Designing a minibinder against a response regulator from Haladaptataceae

The target is a response regulator from Haladaptataceae, or possibly one domain of it.

Target sequence: MTDDSGKAALILALGRQKRNLELLAQMLREREYAVEIATSMPEFDGLVETRDDIALAILDVDGFTEDVWKRCEQLHDRGIPMLVLAASIPPAMREEALSRGVHTLLEKPVDKADLQATIRGLLRYIRRASE

Starting binder sequence: NEERELTPEEERLLRILLRLFIIYQRAKEAGDEELKERAKEAIIRVLRRVSLEVRRRFQRIGEEELGMDDEDAIPFFL

Co-folded model of the target and the binder:
């Protein structure tokens, strides 16, 4: 997926398990997305602060504390769409995410085609809204 | 390192996952698509019931000892 300038859309991915993030990044780069990964909150915060071209954030929340929801609010304020991945999504987690501006939550393992379709949908929706 | 000792139930579930993965690999190598898909589905069902520690241990052993490649890992761990 490319943005208006013909450059690959930048996806920022957060996750505690580096290997899973690398698999996700590999899959996304094969689809022509640009991907930056972060395995810690400081690394994530640094990328959010220094990059102004983030088109989508994918947040694999397993293994992080409740601090991740504060970051969702910050991303929401910047108009960056968010996709949350988790092994389990109890009602309290869904409510917290929605209240912080998260549009989509998916339970892992996620079907590859469903994940890719969701990403395309989020990128297409936000791009049209910003025009 | 971050790996804790597994409970007896976790060890049992890990052993089931590893056995299912071996079946999956053999079916894949033999071109037995039906058995491969059934083994994959069984692995996914067990993964939804296990702790994060069992998931991590299964992935590490699968990748480091059993020849799980990226194509195999994607449907199980993303």
């Amino acid at each position: 997926m490319t943005d208006d300038s013909g450059k690959a859309a930048l996806i920022l991915a957060l996750g505690r398990q580096k290997r899973n993030l690398e698999l996700l990044a590999q899959m996304l780069r094969e689809r022509e997305y640009a991907v930056e990964i972060a395995t810690s909150m400081p690394e994530f915060d640094g990328l959010v602060e220094t990059r102004d071209d983030i088109a989508l954030a994918i947040l694999d929340v397993d293994g992080f504390t409740e601090d991740v929801w504060k970051r969702c609010e910050q991303l929401h304020d910047r108009g960056i769409p968010m996709l949350v991945l988790a092994a389990s999504i109890p009602p309290a987690m869904r409510e917290e995410a929605l209240s912080r501006g998260v549009h989509t939550l998916l339970e892992k393992p996620v079907d590859k085609a469903d994940l890719q379709a969701t990403i395309r949908g989020l990128l297409r929706y936000i791009r049209r809204a910003s025009e | 390192n971050e790996e804790r000792e597994l409970t007896p139930e976790e060890e049992r579930l890990l052993r089931i996952l590893l056995r299912l993965f071996i079946i999956y690999q053999r079916a894949k190598e033999a071109g037995d698509e039906e058995l491969k898909e059934r083994a994959k589905e069984a692995i996914i069902r067990v993964l939804r019931r296990v702790s994060l520690e069992v998931r991590r241990r299964f992935q590490r052993i699968g990748e480091e000892e059993l020849g799980m490649d990226d194509e195999d890992a994607i449907p199980f761990f993303l």

Everything below, structures and outcomes alike, is computed; nothing has been measured in an assay.

The first mutant carries Pro75Phe, in the binder's last helix, close to its C-terminus. With Pro75Phe in place, the binder is predicted to match the running best, which stays as it is. Pro75 makes only slight contact with the target's Pro109, in a loop, and Phe75 does no more. The binder's C-terminal Leu78 loses its contact with the target's Leu23 and its backbone hydrogen bond with Val110, yet the predicted ranking hardly moves. The contacts do not explain why those losses cost so little.

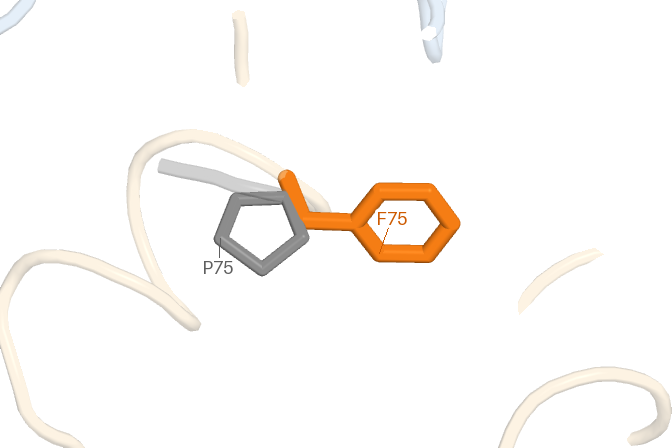
Close-up of Pro75Phe, with the old side chain in gray and the new one in orange; no target residue is close enough to be drawn. Here and below, any dashes link polar atoms that lie close in one sampled model; some don't hold up in repeat predictions, and the text doesn't count them.

Arg55Lys changes a residue in the binder's third helix. If Arg55Lys is tested, it should come out behind the running best, which is kept. Arg55 lies lightly against a loop stretch of the target, touching Ala87, Lys108 and Pro109. The mutant has no reliable predicted interface, so what Lys55 does there cannot be read. Lysine keeps the positive charge, so charge alone is probably not what matters here; arginine's larger, flatter end group may suit this surface better.

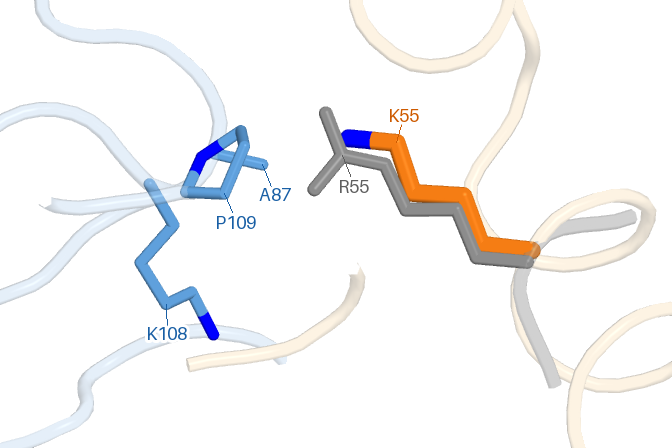
Close-up of Arg55Lys, with the target's Ala87, Lys108 and Pro109.

Ala73Lys falls in the binder's last helix, at a position facing the target's first helix. As a variant of the running best, Ala73Lys is a weaker binder by prediction, and it is not carried forward. Ala73 sits against the target's Leu23, a small nonpolar side chain meeting a larger one. No trustworthy pose comes out for the mutant. A likely reason for the drop is that lysine brings a charge to a nonpolar contact, with the target's positively charged Arg19 also in the neighborhood.

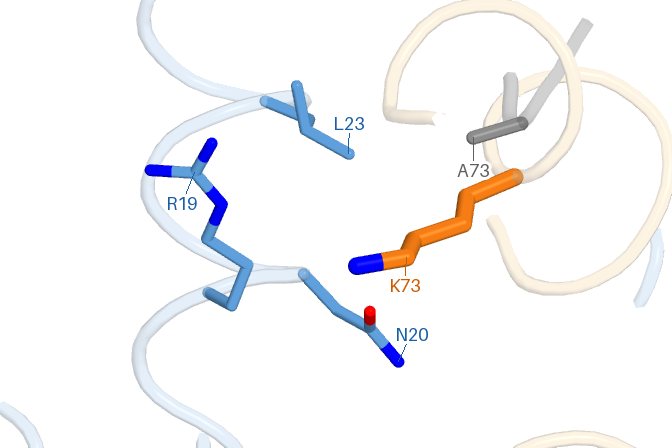
Close-up of Ala73Lys, with the target's Arg19, Asn20 and Leu23.

Ile44Trp is a mutation in the binder's second helix, where Ile44 rests on the target's Pro109. The Ile44Trp mutant has been scored against the running best, and its predicted binding is judged better. It becomes the new running best, so Trp44 is present from here on. Trp44 keeps the contact with Pro109 and extends it to the neighboring loop residues Val110 and Asp111. The gain probably comes from size: the broad aromatic side chain covers more of this loop than isoleucine can.

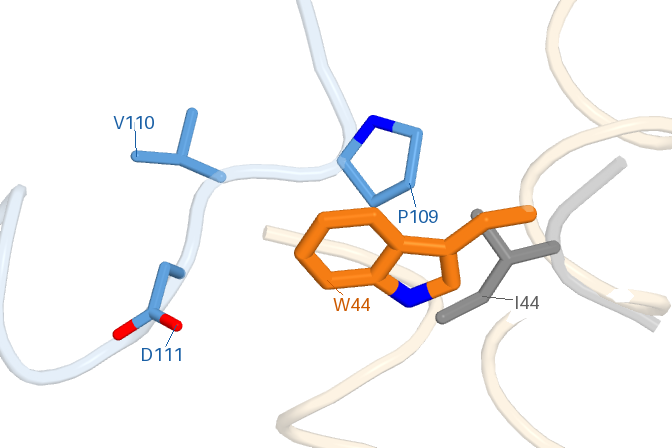
Close-up of Ile44Trp, with the target's Pro109, Val110 and Asp111.

The next mutant combines four mutations at the C-terminal end of the binder: Asp70Phe, Pro75Ala, Phe76Val and Leu78Phe. What they do together to predicted binding is weaken it, by a large margin, and all four are dropped. In the running best, Asp70 forms a salt bridge with the target's Arg19 and lies against Leu23 and Gln26. Leu78 fills a nonpolar patch of Leu23, Leu24 and Met27 and shares a backbone hydrogen bond with Val110. Pro75 and Phe76 touch Pro109 only lightly. None of these contacts can be confirmed in the mutant, whose pose is unreliable. Losing the Asp70 charge opposite Arg19 may contribute, but the set cannot be split into separate effects.

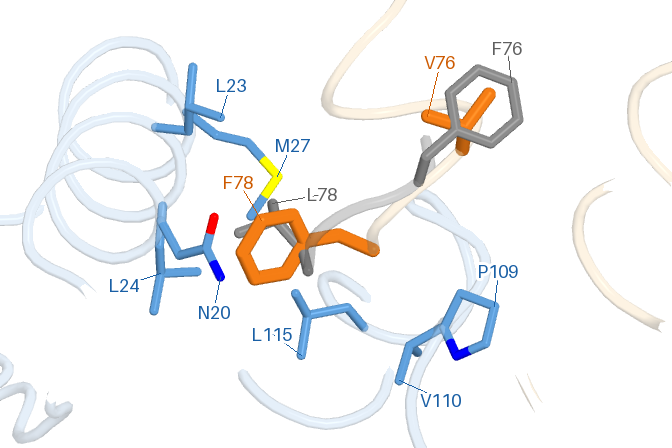
Close-up of Leu78Phe and Phe76Val, with the target's Asn20, Leu23, Leu24, Met27, Pro109, Val110 and Leu115.

Glu2Leu changes a residue in the loose N-terminal stretch of the binder. With Glu2Leu in place, the binder is expected to perform level with the running best, which is unchanged. Neither Glu2 nor Leu2 has a lasting contact with the target. Swapping a charged side chain for a nonpolar one therefore probably matters little to binding at this spot.

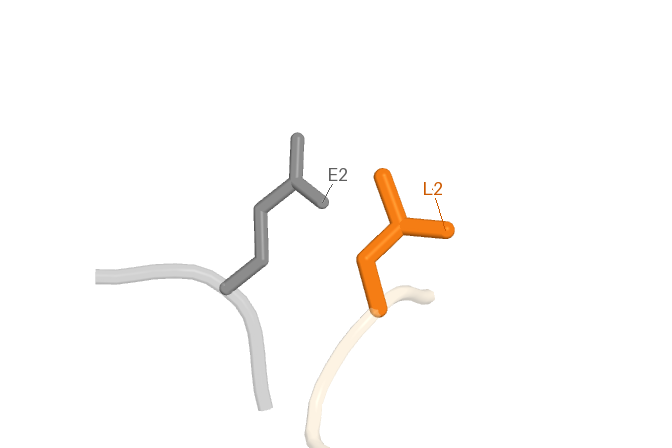
Close-up of Glu2Leu, with the old binder laid onto the new pose; no target residue is close enough to be drawn.

Arg55Phe returns to the third helix, this time replacing the arginine with an aromatic side chain. If Arg55Phe is tested, it should come out far behind the running best, and Arg55 is retained. With Trp44 now in the binder, Arg55 rests against the target's Ala87. The predicted interface of the mutant is too uncertain to show where Phe55 goes. Phenylalanine offers bulk but no charge, and lysine offers charge without arginine's shape, so the position seems to use both features of arginine.

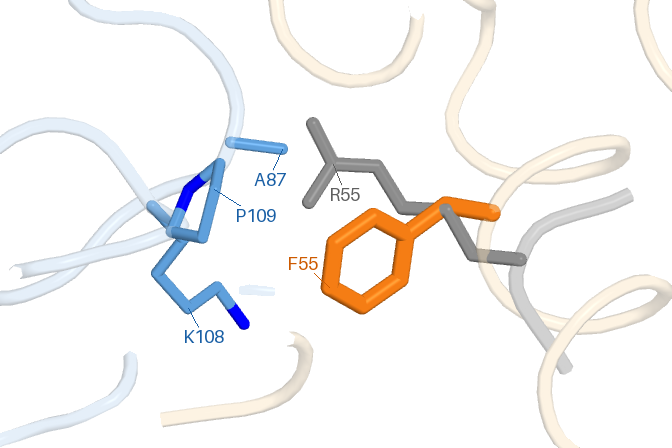
Close-up of Arg55Phe, with the target's Ala87, Lys108 and Pro109.

Arg48Lys sits in the second helix, one turn along from Trp44. As a variant of the running best, Arg48Lys is predicted to be an equally effective binder, and the running best stays in place. The Arg48 side chain hydrogen bonds to the backbone of the target's Pro109. Lys48 gives up that bond but lies against the same proline. That replacement contact may be enough to offset the loss, since lysine's long nonpolar stem can rest on a proline.

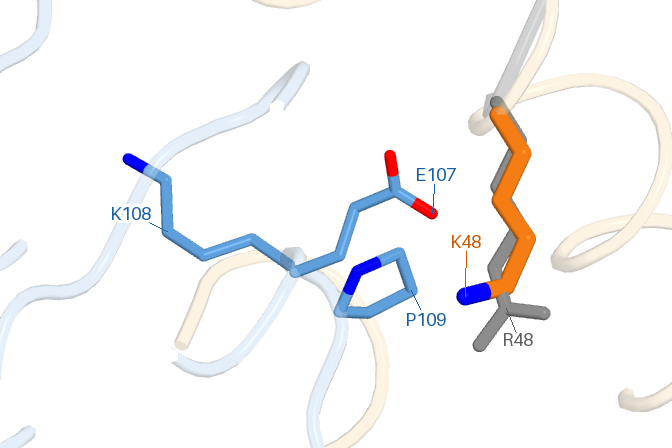
Close-up of Arg48Lys, with the target's Glu107, Lys108 and Pro109.

A four-mutation mutant now pairs Arg48Lys with three changes along the third helix: Leu52Ile, Arg56Leu and Gln59Glu. Scored against the running best, its predicted binding is judged far worse, and none of the four is kept. Leu52 moves off the target's Asp62 as Ile52 and meets Arg16, Gln17 and Gly63 instead. Leu56 still covers Gln17, as Arg56 does. Gln59 hydrogen bonds to Asn20, whereas Glu59 lies against Arg19 without that bond. Lys48 has only faint contacts. Around them, Trp44 loses Asp111, Leu78 loses Leu23, and Arg55 leaves Ala87 for a salt bridge with Asp62 that brings it near the like-charged Lys108. Phe77 gains a backbone hydrogen bond to Asn20. The interface seems to have shifted as a whole, and new charge pairing does not make up for it; no single mutation can be blamed.

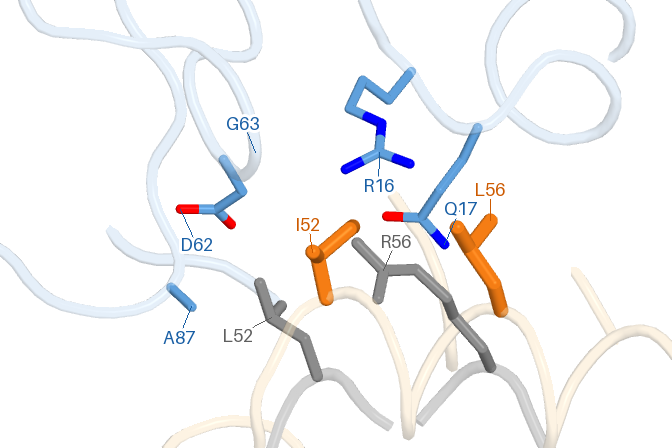
Close-up of Leu52Ile and Arg56Leu, with the target's Arg16, Gln17, Asp62, Gly63 and Ala87.

Asp69Ser, Ala73Phe, Phe77Tyr and Leu78Val together alter the binder's C-terminal segment. What this set does to predicted binding is weaken it greatly, so the running best is unchanged. Before the change, Ala73 and Leu78 cover the nonpolar side chains of the target's first helix, Leu78 also pairs with Val110 through the backbone, and Asp69 and Phe77 graze Arg19 and Asn20. The mutant's pose is not dependable enough to say what replaces this. Phe73 may be too large for the space Ala73 occupies, while Val78 is smaller than leucine, but the mutations were not tried separately.

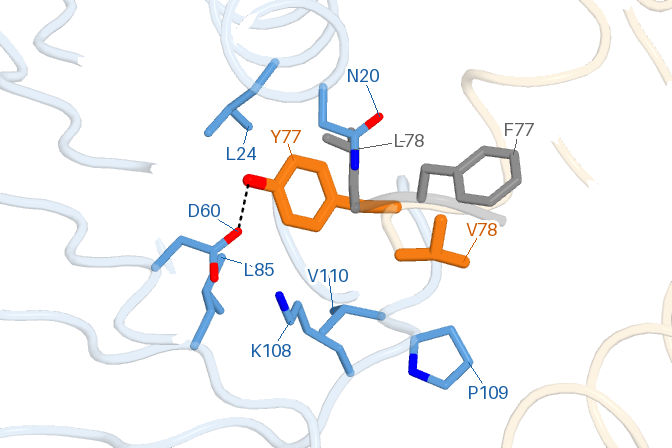
Close-up of Phe77Tyr and Leu78Val, with the target's Asn20, Leu24, Asp60, Leu85, Lys108, Pro109 and Val110.

Another mutant joins Leu52Lys in the third helix to Pro75Asn, Phe77Val and Leu78Tyr near the C-terminus. With these four in place, the binder is predicted to underperform the running best, and they are set aside. Lys52 has only glancing contact with Asp62 and Gly63, where Leu52 sits firmly on Asp62. Asn75 brushes Pro109, Val110 and Lys112, and Val77 settles against Asn20. The Tyr78 side chain hydrogen bonds to the backbone of Asn20 and Leu21 and touches Leu24 and Leu85, but it gives up Leu23 and Met27; the backbone pairing with Val110 survives. Asp70 also gains a hydrogen bond to Gln26. Extra polar contacts evidently do not guarantee a better prediction, and exchanging nonpolar contact for them may be a poor trade here.

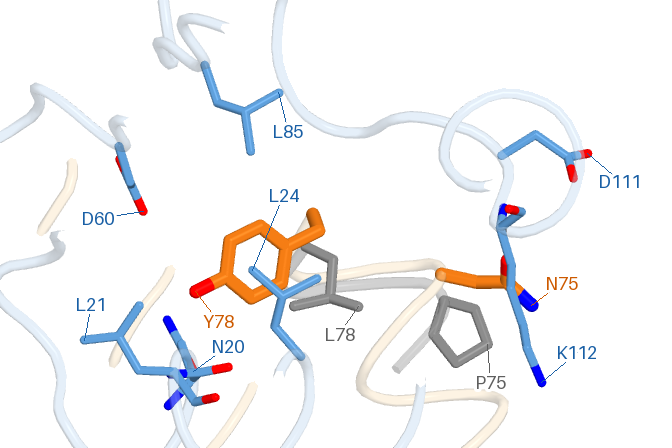
Close-up of Leu78Tyr and Pro75Asn, with the target's Asn20, Leu21, Leu24, Asp60, Leu85, Asp111 and Lys112.

Trp44Lys revisits the second-helix position facing the Pro109 loop. If Trp44Lys is tested, it should come out behind the running best, so Trp44 remains. Lys44 still lies on the target's Pro109 but no longer reaches Val110 or Asp111. Its positive charge could in principle suit Asp111, yet no such contact forms in the model. The broad aromatic surface of tryptophan is probably what this loop favors.

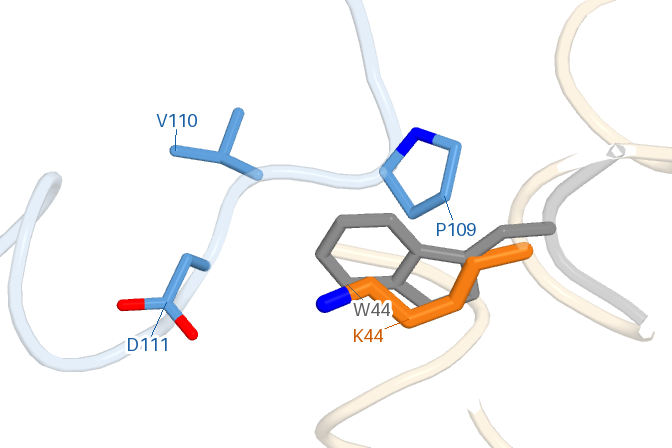
Close-up of Trp44Lys, with the target's Pro109, Val110 and Asp111.

Leu47Ile, in the second helix, is combined with Asp69Gln, Asp70Glu and Leu78Phe at the C-terminal end. As a variant of the running best, this mutant is a weaker binder by prediction, and it is not adopted. Ile47 holds the same proline, Pro109, as Leu47. Gln69 loses a slight contact with Arg19. Glu70 keeps the salt bridge with Arg19 and the contact with Leu23, and adds a hydrogen bond to Gln26. Phe78 keeps Leu24, Met27 and the backbone bond with Val110, but exchanges Leu23 for Leu115. The lost Leu23 contact may matter, though with four mutations together this stays uncertain.

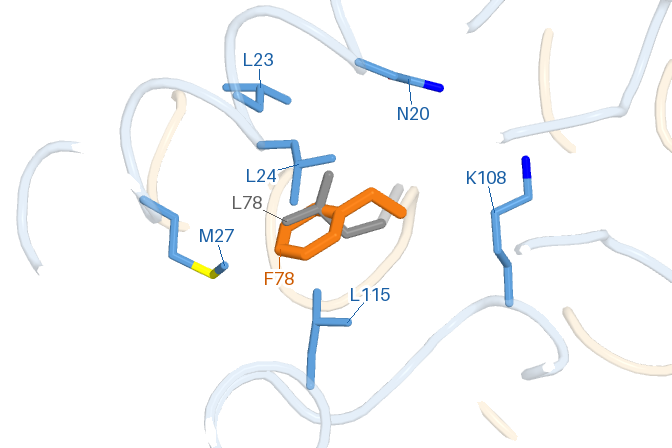
Close-up of Leu78Phe, with the target's Asn20, Leu23, Leu24, Met27, Lys108 and Leu115.

Asp70Asn tests the salt-bridge position by itself. The mutant has been scored against the running best, and its predicted binding is judged equivalent; Asp70 stays. Asp70 pairs with the target's Arg19 through charge and lies on Leu23 and Gln26. Asn70 has no charge, but it hydrogen bonds to both Arg19 and Gln26 and still covers Leu23. A polar side chain of this size may therefore be enough, with the full charge not strictly needed.

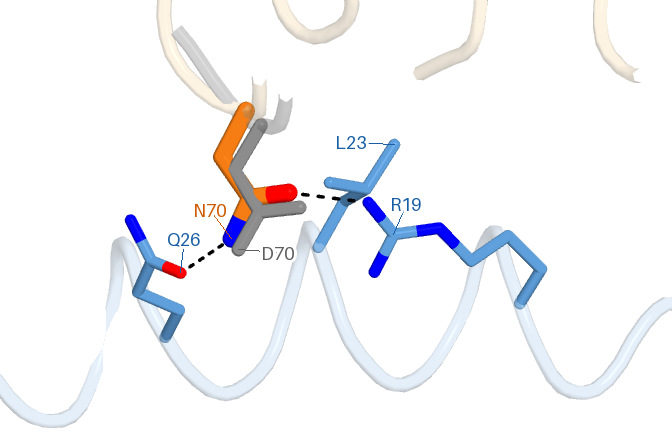
Close-up of Asp70Asn, with the target's Arg19, Leu23 and Gln26.

Pro75Thr brings a small polar side chain to the last helix. What Pro75Thr does to predicted binding is strengthen it, and the mutant becomes the new running best, now carrying both Trp44 and Thr75. Thr75 itself touches Pro109 as faintly as Pro75 does. The one recorded gain is elsewhere: Leu78 now also rests against the target's Asn20. That may help, but the contacts only partly account for the improvement.

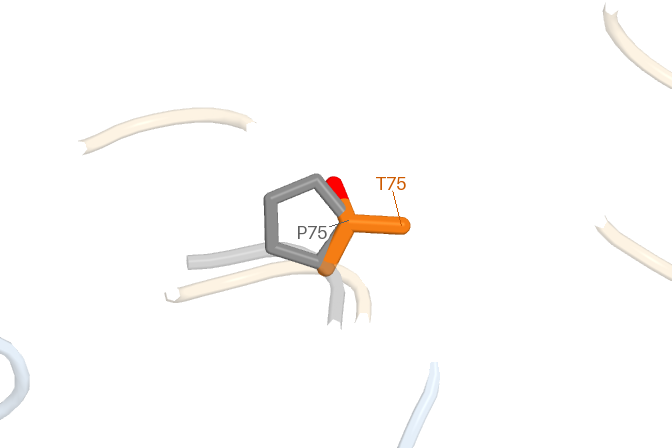
Close-up of Pro75Thr; no target residue is close enough to be drawn.

Arg15Glu reverses a charge in the binder's first helix. With Arg15Glu in place, the binder is predicted to match the running best, which stands. Neither side chain has a lasting contact with the target, so even a full reversal of charge probably goes largely unfelt at this distance.

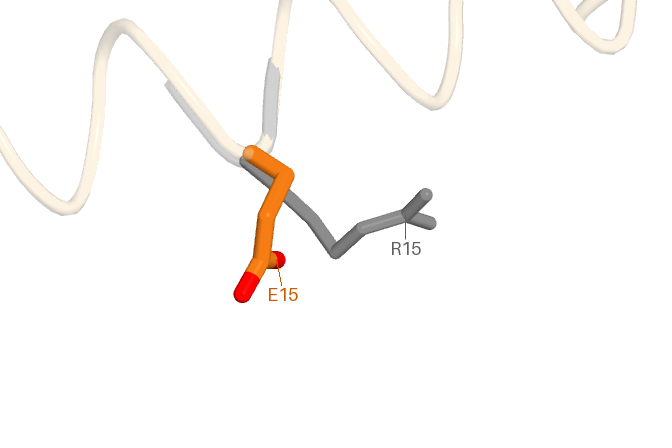
Close-up of Arg15Glu; no target residue is close enough to be drawn.

The following mutant carries Leu47Asn, Leu52Val, Arg56Thr and Glu71Ser, spread over three helices. If this combination is tested, it should come out far behind the running best, and all four are rejected. Leu47 covers the target's Pro109, Leu52 covers Asp62, Arg56 lies along Gln17, and Glu71 just reaches Lys112. The mutant yields no dependable interface to compare. Every replacement is smaller than the original, so lost contact surface is a plausible cause, though the share of each mutation is unknown.

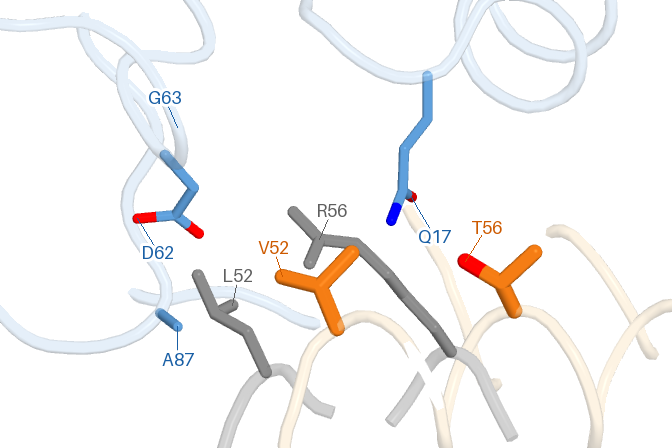
Close-up of Leu52Val and Arg56Thr, with the target's Gln17, Asp62, Gly63 and Ala87.

Glu71Asp shortens an acidic side chain in the last helix. As a variant of the running best, it is predicted to be an equally effective binder, and Glu71 is kept. Glu71 has a marginal contact with the target's Lys112, and the shorter Asp71 loses it. So slight a contact probably contributes little.

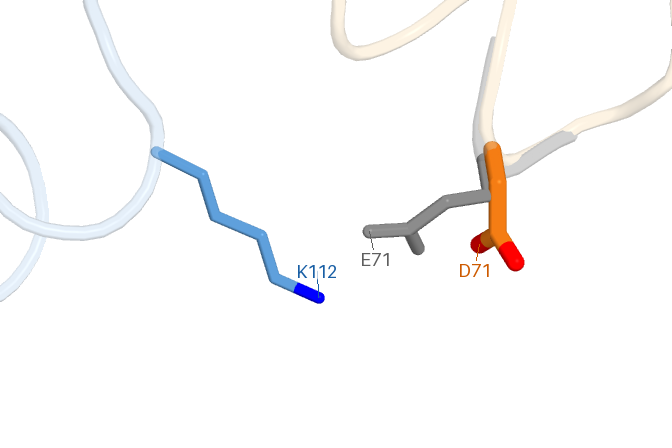
Close-up of Glu71Asp, with the target's Lys112.

Glu29Arg, Leu35Arg, Glu53Ala and Ala73Val are made together, one in each of the binder's four helices. Scored against the running best, the mutant's predicted binding is judged better, and all four mutations are carried forward. Positions 29, 35 and 53 have no lasting contact with the target before or after. Val73 sits more firmly on Leu23 than Ala73 does, while Ile74 and Leu78 lose their contacts with that same leucine. Valine's extra nonpolar bulk may help, but the gain cannot be assigned to it, because the other three mutations arrive at the same time.

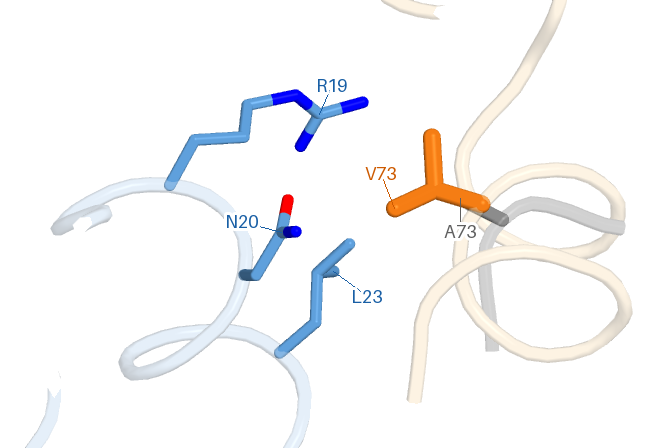
Close-up of Ala73Val, with the target's Arg19, Asn20 and Leu23.

The overall best is this last mutant, which combines Ile44Trp, Pro75Thr, Glu29Arg, Leu35Arg, Glu53Ala and Ala73Val. It is predicted to bind far better than the starting design.

Final binder sequence: NEERELTPEEERLLRILLRLFIIYQRAKRAGDEERKERAKEAIWRVLRRVSLAVRRRFQRIGEEELGMDDEDVITFFL

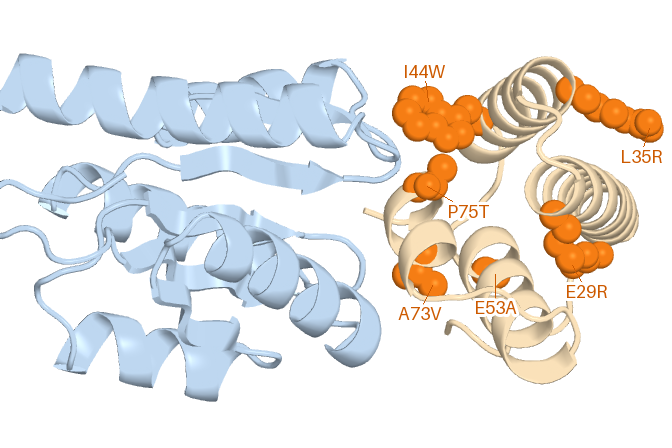
The whole final complex, with the target in pale blue, the binder in pale orange and the side chains that differ from the start as orange spheres.

The predictions favor a binder that meets this target on two sides. Against the loop around Pro109, they favor a broad aromatic side chain at position 44: tryptophan is ranked above both isoleucine and lysine. Leu47 adds nonpolar cover on the same proline, and position 48 accepts arginine or lysine when changed alone. Position 55 favors arginine specifically, since both lysine and phenylalanine are predicted to be worse.

Against the target's first helix, position 73 calls for a small nonpolar side chain beside Leu23. Lysine there is predicted to weaken binding; valine appears in an improved mutant and phenylalanine in a much weaker one, both alongside other mutations. Position 70 needs a polar partner for Arg19, and aspartate and asparagine rank alike. Leucine at position 78 is the safest choice, as every mutant that replaces it is predicted to be weaker, though never with that change alone. The same caution applies to Leu52, Arg56 and Gln59, which cover Asp62 and Gln17 and hydrogen bond to Asn20: they are best left in place, although no mutant isolates them.

Position 75 favors threonine, for reasons the contacts only partly show. Positions 2 and 15, far from the target, tolerate change with little predicted effect. What the predictions advise against is placing a charge on the Leu23 contact, trimming the nonpolar cover over Pro109, and altering several contact residues at once.